# Side chains for a cyclophilin-like surface

The binder covers a patch of strands, adjoining loops and a helix end on a cyclophilin-like domain-containing protein from Intestinibaculum porci. All structures and outcomes here are computed by a model, and real binding may differ.

Target sequence: MKAIIAGKEISISLYQTATAENLMRVLPTGLDFHAFAHEYRAMGRHALNVAHVPMTSKLAKNSLYYDDRLEALCLMKDDVDITPEKRTCLARLSAEDVASLDGLEQFYVYLDNDEE

Starting binder, a 74-residue helical minibinder: SAAEARRVRQDFRTIRTILAAARRASRRGDRRRVARYLDAAERALESARSRGVRDRDLLREVREAIEEIRRMLQ

Co-folded model of the target and the binder:
Amino acid sequence: MKAIIAGKEISISLYQTATAENLMRVLPTGLDFHAFAHEYRAMGRHALNVAHVPMTSKLAKNSLYYDDRLEALCLMKDDVDITPEKRTCLARLSAEDVASLDGLEQFYVYLDNDEE
Amino acid sequence: SAAEARRVRQDFRTIRTILAAARRASRRGDRRRVARYLDAAERALESARSRGVRDRDLLREVREAIEEIRRMLQ
């Protein structure tokens, strides 16, 4: 998956889960992310299916999750335990790419399929 | 400020990238993808405006390009 995150072009390798495949089917899309204490969050315009995918309450820093309760994409700034809530992991980003977002309160993300 | 100017350049580069993809999809006749690209471009424009971008010439350029591509679909 190709992304432009706050104006920076990044290639994101999605896990091969049903939720990640669901995301690929709604591309191209654009989302506005806002900074929270432990994550950057974008309320999705697309309800993704989380049936029969791995779910976890222990979230890893620099990883992108989908939260089906919030209908949101969540990029983690920190390791967080959200028990009893759960999310499904979509990808891991590099520490450098996520650190480059430090200090931003809001940014636009464009997601697309790889260019043919 | 220098930081604001950099963010404005990044915003419009992102929008131009989306619109270039929309034009390629239009040339292929892919109406569904064109609609998605134009929606993404409009959201990028609104995101930039909500962060304080006020360059009237750049905003007008983007709106005209979006409208041009929409007319190509009709």
């Amino acid at each position: 998956m190709k992304a432009i995150i706050a104006g920076k072009e990044i290639s994101i390798s999605l896990y091969q889960t049903a939720t990640a495949e669901n995301l690929m089917r709604v591309l191209p899309t654009g989302l506005d992310f806002h900074a929270f204490a432990h994550e950057y969050r974008a309320m999705g315009r697309h309800a993704l299916n989380v049936a029969h995918v791995p779910m976890t309450s222990k979230l890893a820093k620099n990883s992108l999750y989908y939260d089906d309760r919030l209908e949101a994409l969540c990029l983690m700034k920190d390791d967080v335990d959200i028990t009893p809530e759960k999310r499904t992991c979509l990808a891991r980003l590099s520490a450098e790419d996520v650190a480059s977002l430090d200090g931003l309160e809001q940014f636009y993300v464009y997601l697309d399929n790889d260019e043919e | 400020s220098a930081a604001e100017a950099r963010r404005v350049r990044q915003d419009f580069r992102t929008i131009r990238t989306i619109l270039a993809a929309a034009r390629r999809a239009s040339r292929r006749g892919d109406r569904r993808r064109v609609a998605r690209y134009l929606d993404a471009a409009e959201r990028a424009l609104e995101s930039a405006r909500s962060r304080g971008v006020r360059d009237r010439d750049l905003l007008r350029e983007v709106r005209e390009a979006i409208e041009e591509i929409r007319r190509m679909l009709q």

The binder's first two helices lie across the target's strand residues Ile4, Tyr108 and Tyr110. Each step makes swaps in the parent sequence, the best binder so far, and is judged against it. Residues belong to the binder unless marked as the target's.

## Step 1

What do isoleucine 18 to methionine, arginine 36 to aspartate and tyrosine 37 to methionine do to the strength of the complex?

Prediction: They weaken it greatly, leaving no reliable pose. In the parent, Ile18 touches target Tyr110, while Arg36 and Tyr37 flank target Pro28. Aspartate cannot donate Arg36's hydrogen bonds to the backbone of target Arg25 and Leu27, one possible cause.

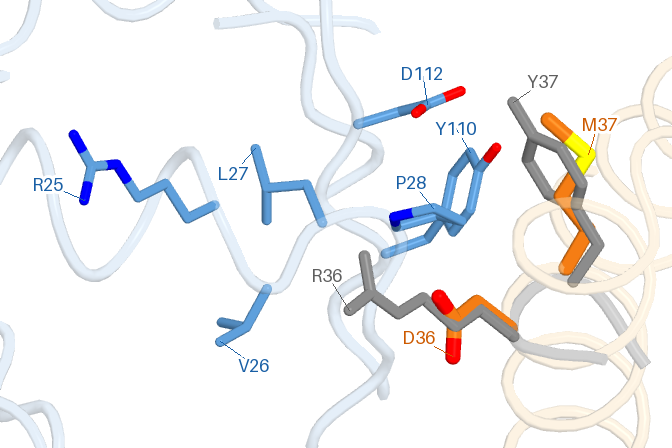
Asp36 and Met37 are overlaid on the parent's pose near target Pro28 and Asp112, with old side chains gray, new ones orange and target residues blue. Dashes in these pictures mark polar contacts in a single prediction; the text follows the consensus of the predictions, so the two can differ.

## Step 2

Are glutamine 10 to tyrosine and arginine 51 to tyrosine harmful or helpful?

Prediction: Very harmful. Gln10 only grazes target Ala6 and Gly7, and Arg51 rests on target Gln106. Both tyrosines contact that glutamine, and Tyr51 hydrogen-bonds to target Glu105. However, the binder shifts and Arg36 loses its backbone bonds, apparently a poor trade.

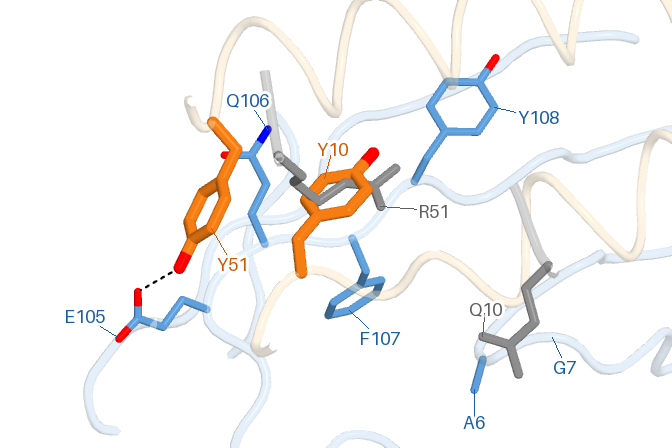
Tyr10 and Tyr51 appear with target Ala6, Gly7, Glu105 and Gln106.

## Step 3

What do arginine 24 to phenylalanine, arginine 33 to asparagine and arginine 43 to asparagine do to affinity?

Prediction: They reduce it sharply, and no dependable pose emerges. Arg24 has no stable partner, but Arg33 pairs with target Asp112 and Arg43 bonds to the backbone of target Gly30. Short, neutral asparagines may fail to replace either link.

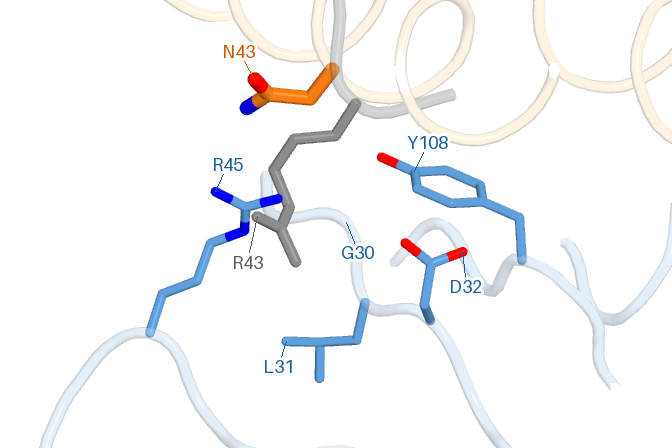
Asn43 appears with target Gly30, Asp32 and Arg45.

## Step 4

Does the variant with arginine 24 to leucine, tyrosine 37 to glutamate and arginine 43 to tyrosine enhance binding?

Prediction: No, it greatly reduces binding. Leu24 finds no partner. Tyr43 touches more of the target but loses the bond to target Gly30. Glu37 replaces a hydrogen bond to target Asp112 with a nearby negative charge, probably causing repulsion.

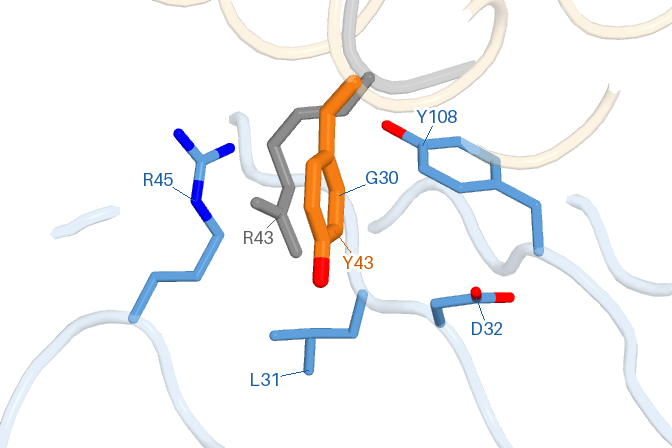
Tyr43 appears with target Gly30, Leu31, Asp32, Arg45 and Tyr108.

## Step 5

Do alanine 44 to phenylalanine, serine 47 to alanine and arginine 51 to tyrosine help or hurt?

Prediction: They hurt badly, and the model cannot place the binder reliably. Ala44 and Ser47 sit against target Tyr108. Alanine removes Ser47's hydroxyl, which bonds to target Asp32, and Tyr51 recurs from step 2, but no swap can be singled out.

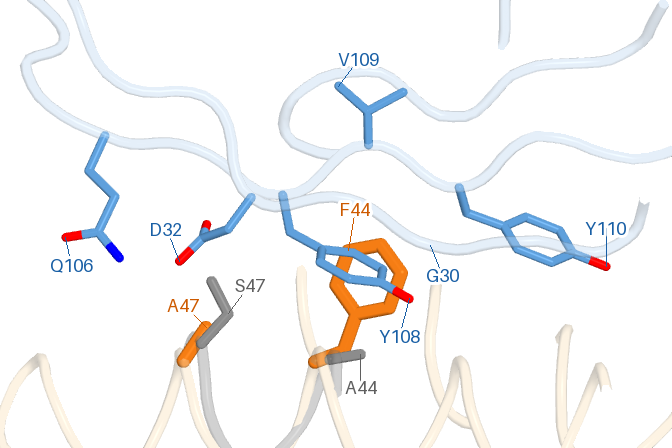
Phe44 and Ala47 are overlaid on the parent's pose near target Asp32 and Tyr108.

## Step 6

What do isoleucine 18 to alanine, aspartate 39 to alanine and alanine 44 to serine do to the complex?

Prediction: They weaken it severely, with no trustworthy pose. Likely costs are less nonpolar surface against target Tyr110 and Tyr108, and the loss of Asp39's salt bridge to target Arg45.

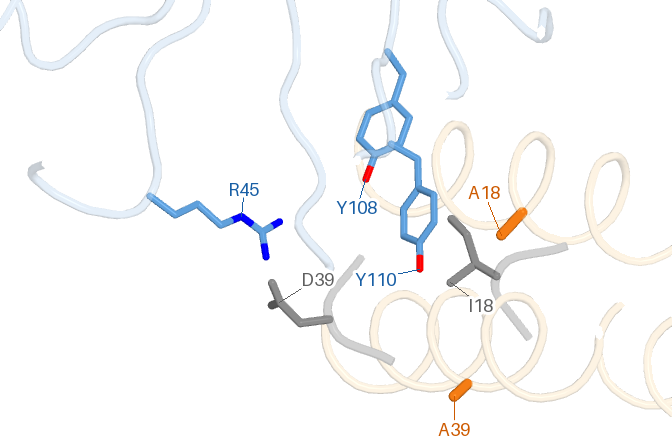
Ala18 and Ala39 appear with target Arg45, Tyr108 and Tyr110.

## Step 7

Are threonine 14 to glutamate and isoleucine 18 to glutamate harmful or helpful?

Prediction: Very harmful, with the binder's position left uncertain. The original pair covers target Ile4, Tyr108 and Tyr110. Burying two charges against this largely nonpolar surface is probably costly.

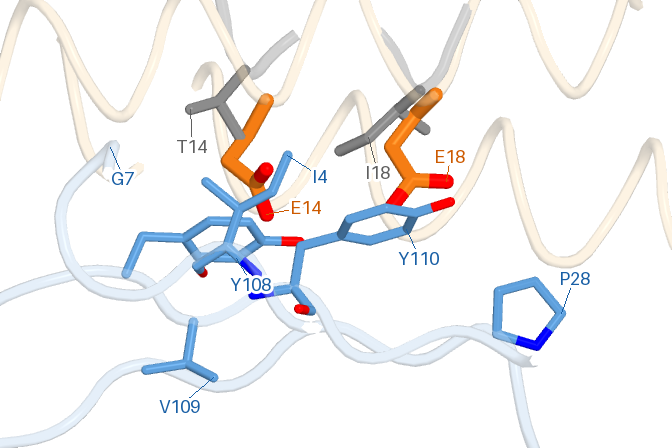
Glu14 and Glu18 are overlaid on the parent's pose near target Ile4, Tyr108 and Tyr110.

## Step 8

What do arginine 24 to asparagine and arginine 36 to glutamine do to affinity?

Prediction: They reduce it steeply, and no convincing pose forms. Since Arg24 has no lasting contact, suspicion falls on position 36. Glutamine donates hydrogen bonds but may lack the reach and charge that suit the backbone at the target's helix end.

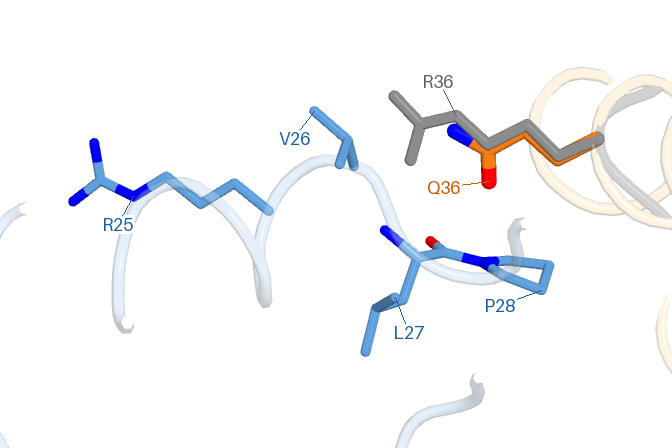
Gln36 is overlaid on the parent's pose near target Arg25 through Pro28.

## Step 9

Does the variant with arginine 24 to tyrosine, tyrosine 37 to phenylalanine and alanine 40 to valine enhance binding?

Prediction: No, binding falls greatly and the pose is unresolved. Phenylalanine lacks the hydroxyl for bonding to target Asp112. Ala40 lies so close that its backbone bonds to target Tyr108, so branched valine may crowd the interface.

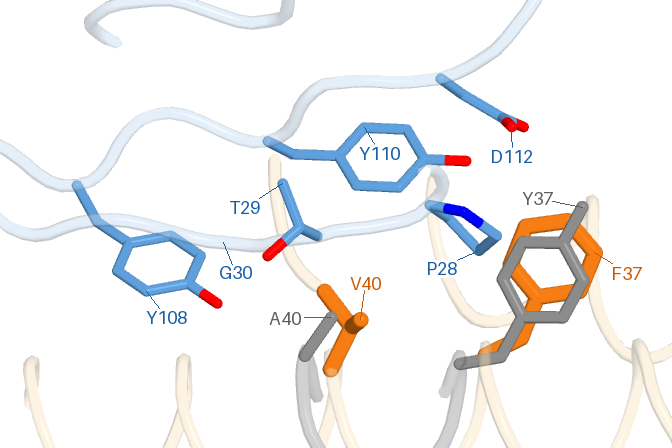
Phe37 and Val40 appear with target Pro28, Tyr108, Tyr110 and Asp112.

## Step 10

Do arginine 24 to lysine and tyrosine 37 to serine help or hurt?

Prediction: They help, and both enter the parent sequence. Lys24 forms a salt bridge with target Glu115. Ser37 gives up target Pro28 and Asp112 and hydrogen-bonds to target Tyr110, while the first helix gains contacts at target Ala6 and Gly7. A smaller residue at 37 may let the helices settle differently, though either swap could be responsible.

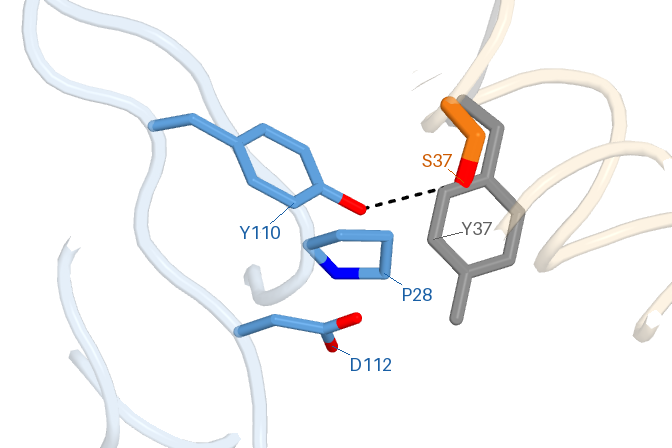
Ser37 appears with target Pro28, Tyr110 and Asp112.

## Step 11

What do arginine 32 to glutamate and alanine 44 to glycine do to the strength of the complex?

Prediction: They weaken it. Position 32 has no steady partner either way. Gly44 nearly loses touch with target Tyr108, and Ser37's hydrogen bond disappears. Glycine may cost both packing and helix stability.

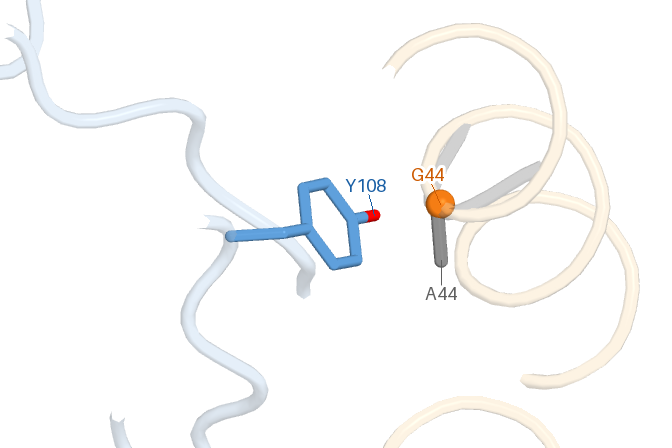
Gly44 appears with target Tyr108.

## Step 12

Are glutamine 10 to tryptophan and alanine 21 to leucine harmful or helpful?

Prediction: Very harmful. Trp10 keeps glutamine's contact with target Ala6, and Leu21 rests on target Tyr110, which alanine only brushes. These contacts do not explain the decline.

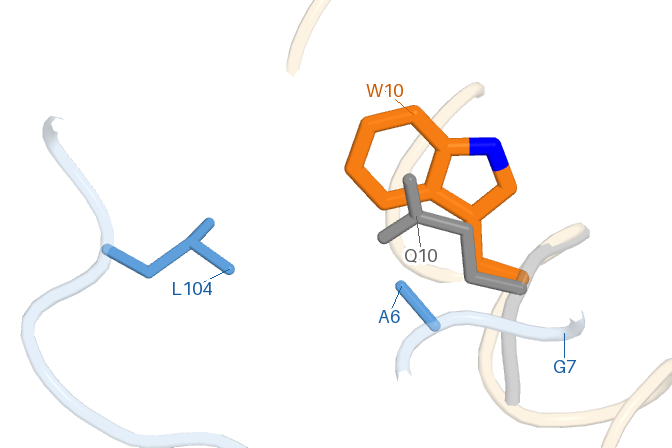
Trp10 appears with target Ala6, Gly7 and Leu104.

## Step 13

What do glutamine 10 to isoleucine, arginine 33 to glutamine and arginine 36 to histidine do to affinity?

Prediction: They reduce it greatly. Ile10 adds contact with target Leu104, but Gln33 trades salt bridges with target Asp112 and Glu115 for neutral hydrogen bonds. His36 still touches target Pro28 but loses the backbone bonds. Those losses plausibly outweigh the added packing.

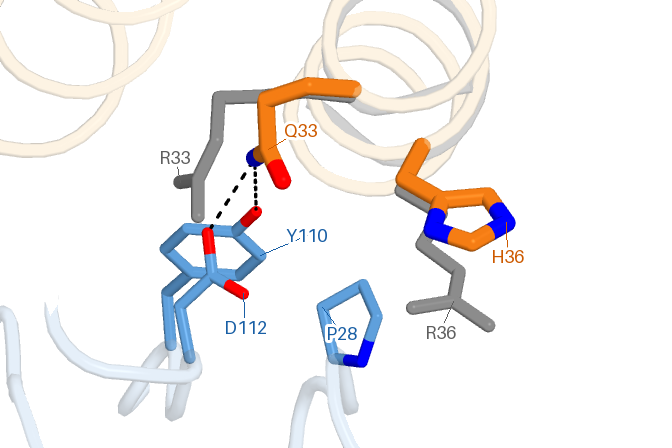
Gln33 and His36 appear near target Pro28, Tyr110 and Asp112, with the parent overlaid on the new pose.

## Step 14

Does the arginine 13 to serine variant enhance binding?

Prediction: Yes, and it becomes the parent sequence. Ser13 lets go of target Gly7, and Ser37's hydrogen bond is also lost. Meanwhile Lys24 and Arg33 gain contacts with the target's acidic tail, and Arg28 pairs with target Asp114. The benefit therefore seems indirect.

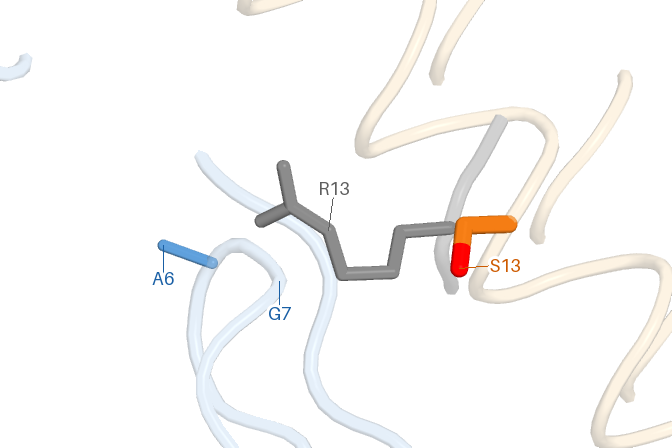
Ser13 appears with target Ala6 and Gly7.

## Step 15

Do threonine 17 to valine and alanine 44 to phenylalanine help or hurt?

Prediction: Neither, so the parent stays. Val17 touches target Ile4, as the similarly shaped threonine does. Phe44 keeps contact with target Tyr108, which Thr14 and Ile18 now also meet. A ring evidently can fit here, without clear gain in this pairing.

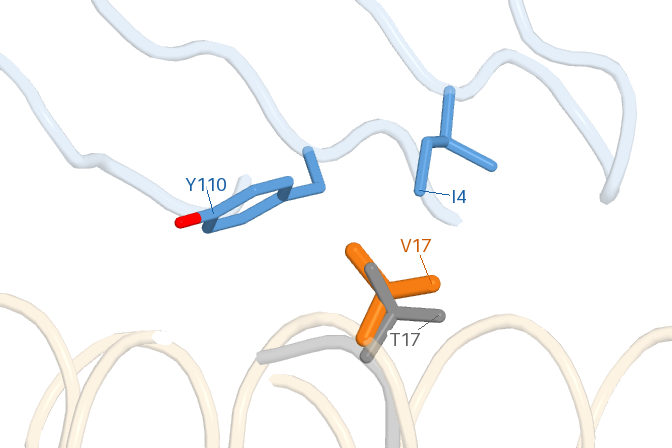
Val17 appears with target Ile4 and Tyr110.

## Step 16

What do serine 13 to arginine, alanine 44 to phenylalanine and methionine 72 to leucine do to the complex?

Prediction: They strengthen it, and all three are kept. The restored Arg13 only skims target Gly7, and Leu72, in the third helix, has no stable target contact. Phe44 and Thr14 meet target Tyr108, and Thr17 gains target Tyr110. Fuller coverage of these rings may help, but step 15 cautions against crediting Phe44 alone.

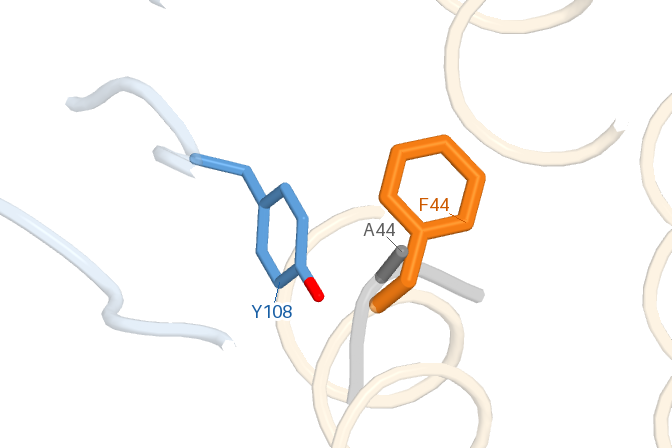
Phe44 appears with target Tyr108.

## Step 17

Are lysine 24 to glutamate, arginine 36 to glycine and arginine 51 to lysine harmful or helpful?

Prediction: Very harmful. Glu24 loses lysine's salt bridges to target Asp114 and Glu116, and Gly36 loses the backbone bonds. Lys51 gains a salt bridge with target Asp32, apparently too little to compensate.

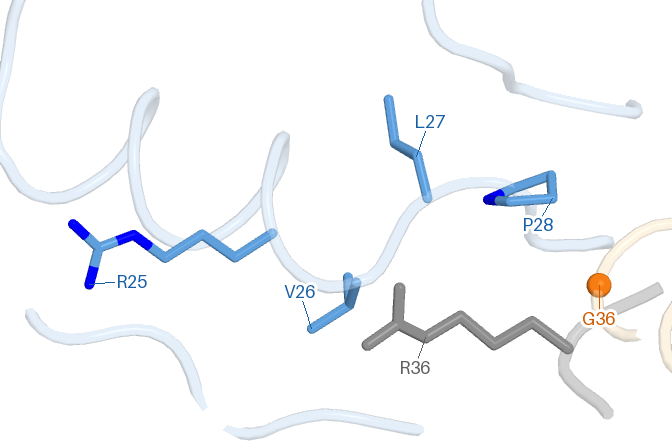
Gly36 appears with target Arg25 through Pro28.

## What this target wants

The best design comes from step 16. It carries Lys24, Ser37, Phe44 and Leu72, and is predicted to bind far better than the starting binder, with a confidently modelled interface.

Final sequence: SAAEARRVRQDFRTIRTILAAARKASRRGDRRRVARSLDAAERFLESARSRGVRDRDLLREVREAIEEIRRLLQ

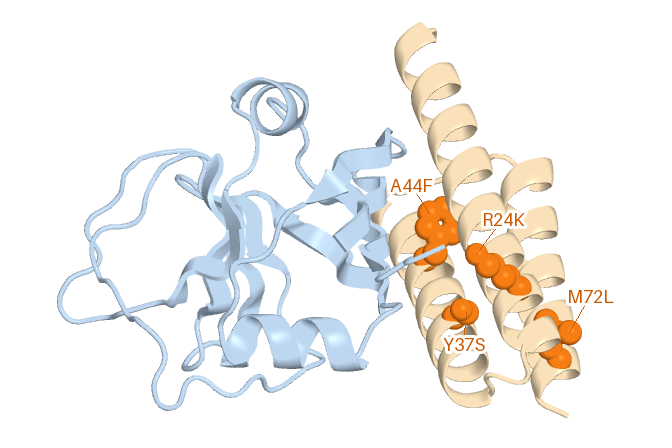
The final complex shows the target in pale blue, the binder in pale orange and side chains that differ from the start as orange spheres.

The predictions favor uncharged packing on target Tyr108 and Tyr110 through Thr14, Thr17, Ile18, a small Ala40 and Phe44, with serine at nearby position 37. They favor arginine at 36 for the backbone of target Arg25 and Leu27: every variant replacing it fares far worse, though always with other swaps present.

Around this center, they favor positive side chains at 24, 28 and 33 facing the target's acidic tail, Asp39 opposite target Arg45, and Ser47 bonding to target Asp32. Ser50 and Arg51 meet target Gln106, and Arg43 stays despite the like charge of target Arg45.

On the evidence of combined swaps, the predictions disfavor glutamate at 14, 18, 24 or 37, large replacements for Gln10, tyrosine at 51 and glycine at 44. Extra contacts do not by themselves improve predicted binding, especially when existing hydrogen bonds and salt bridges are lost.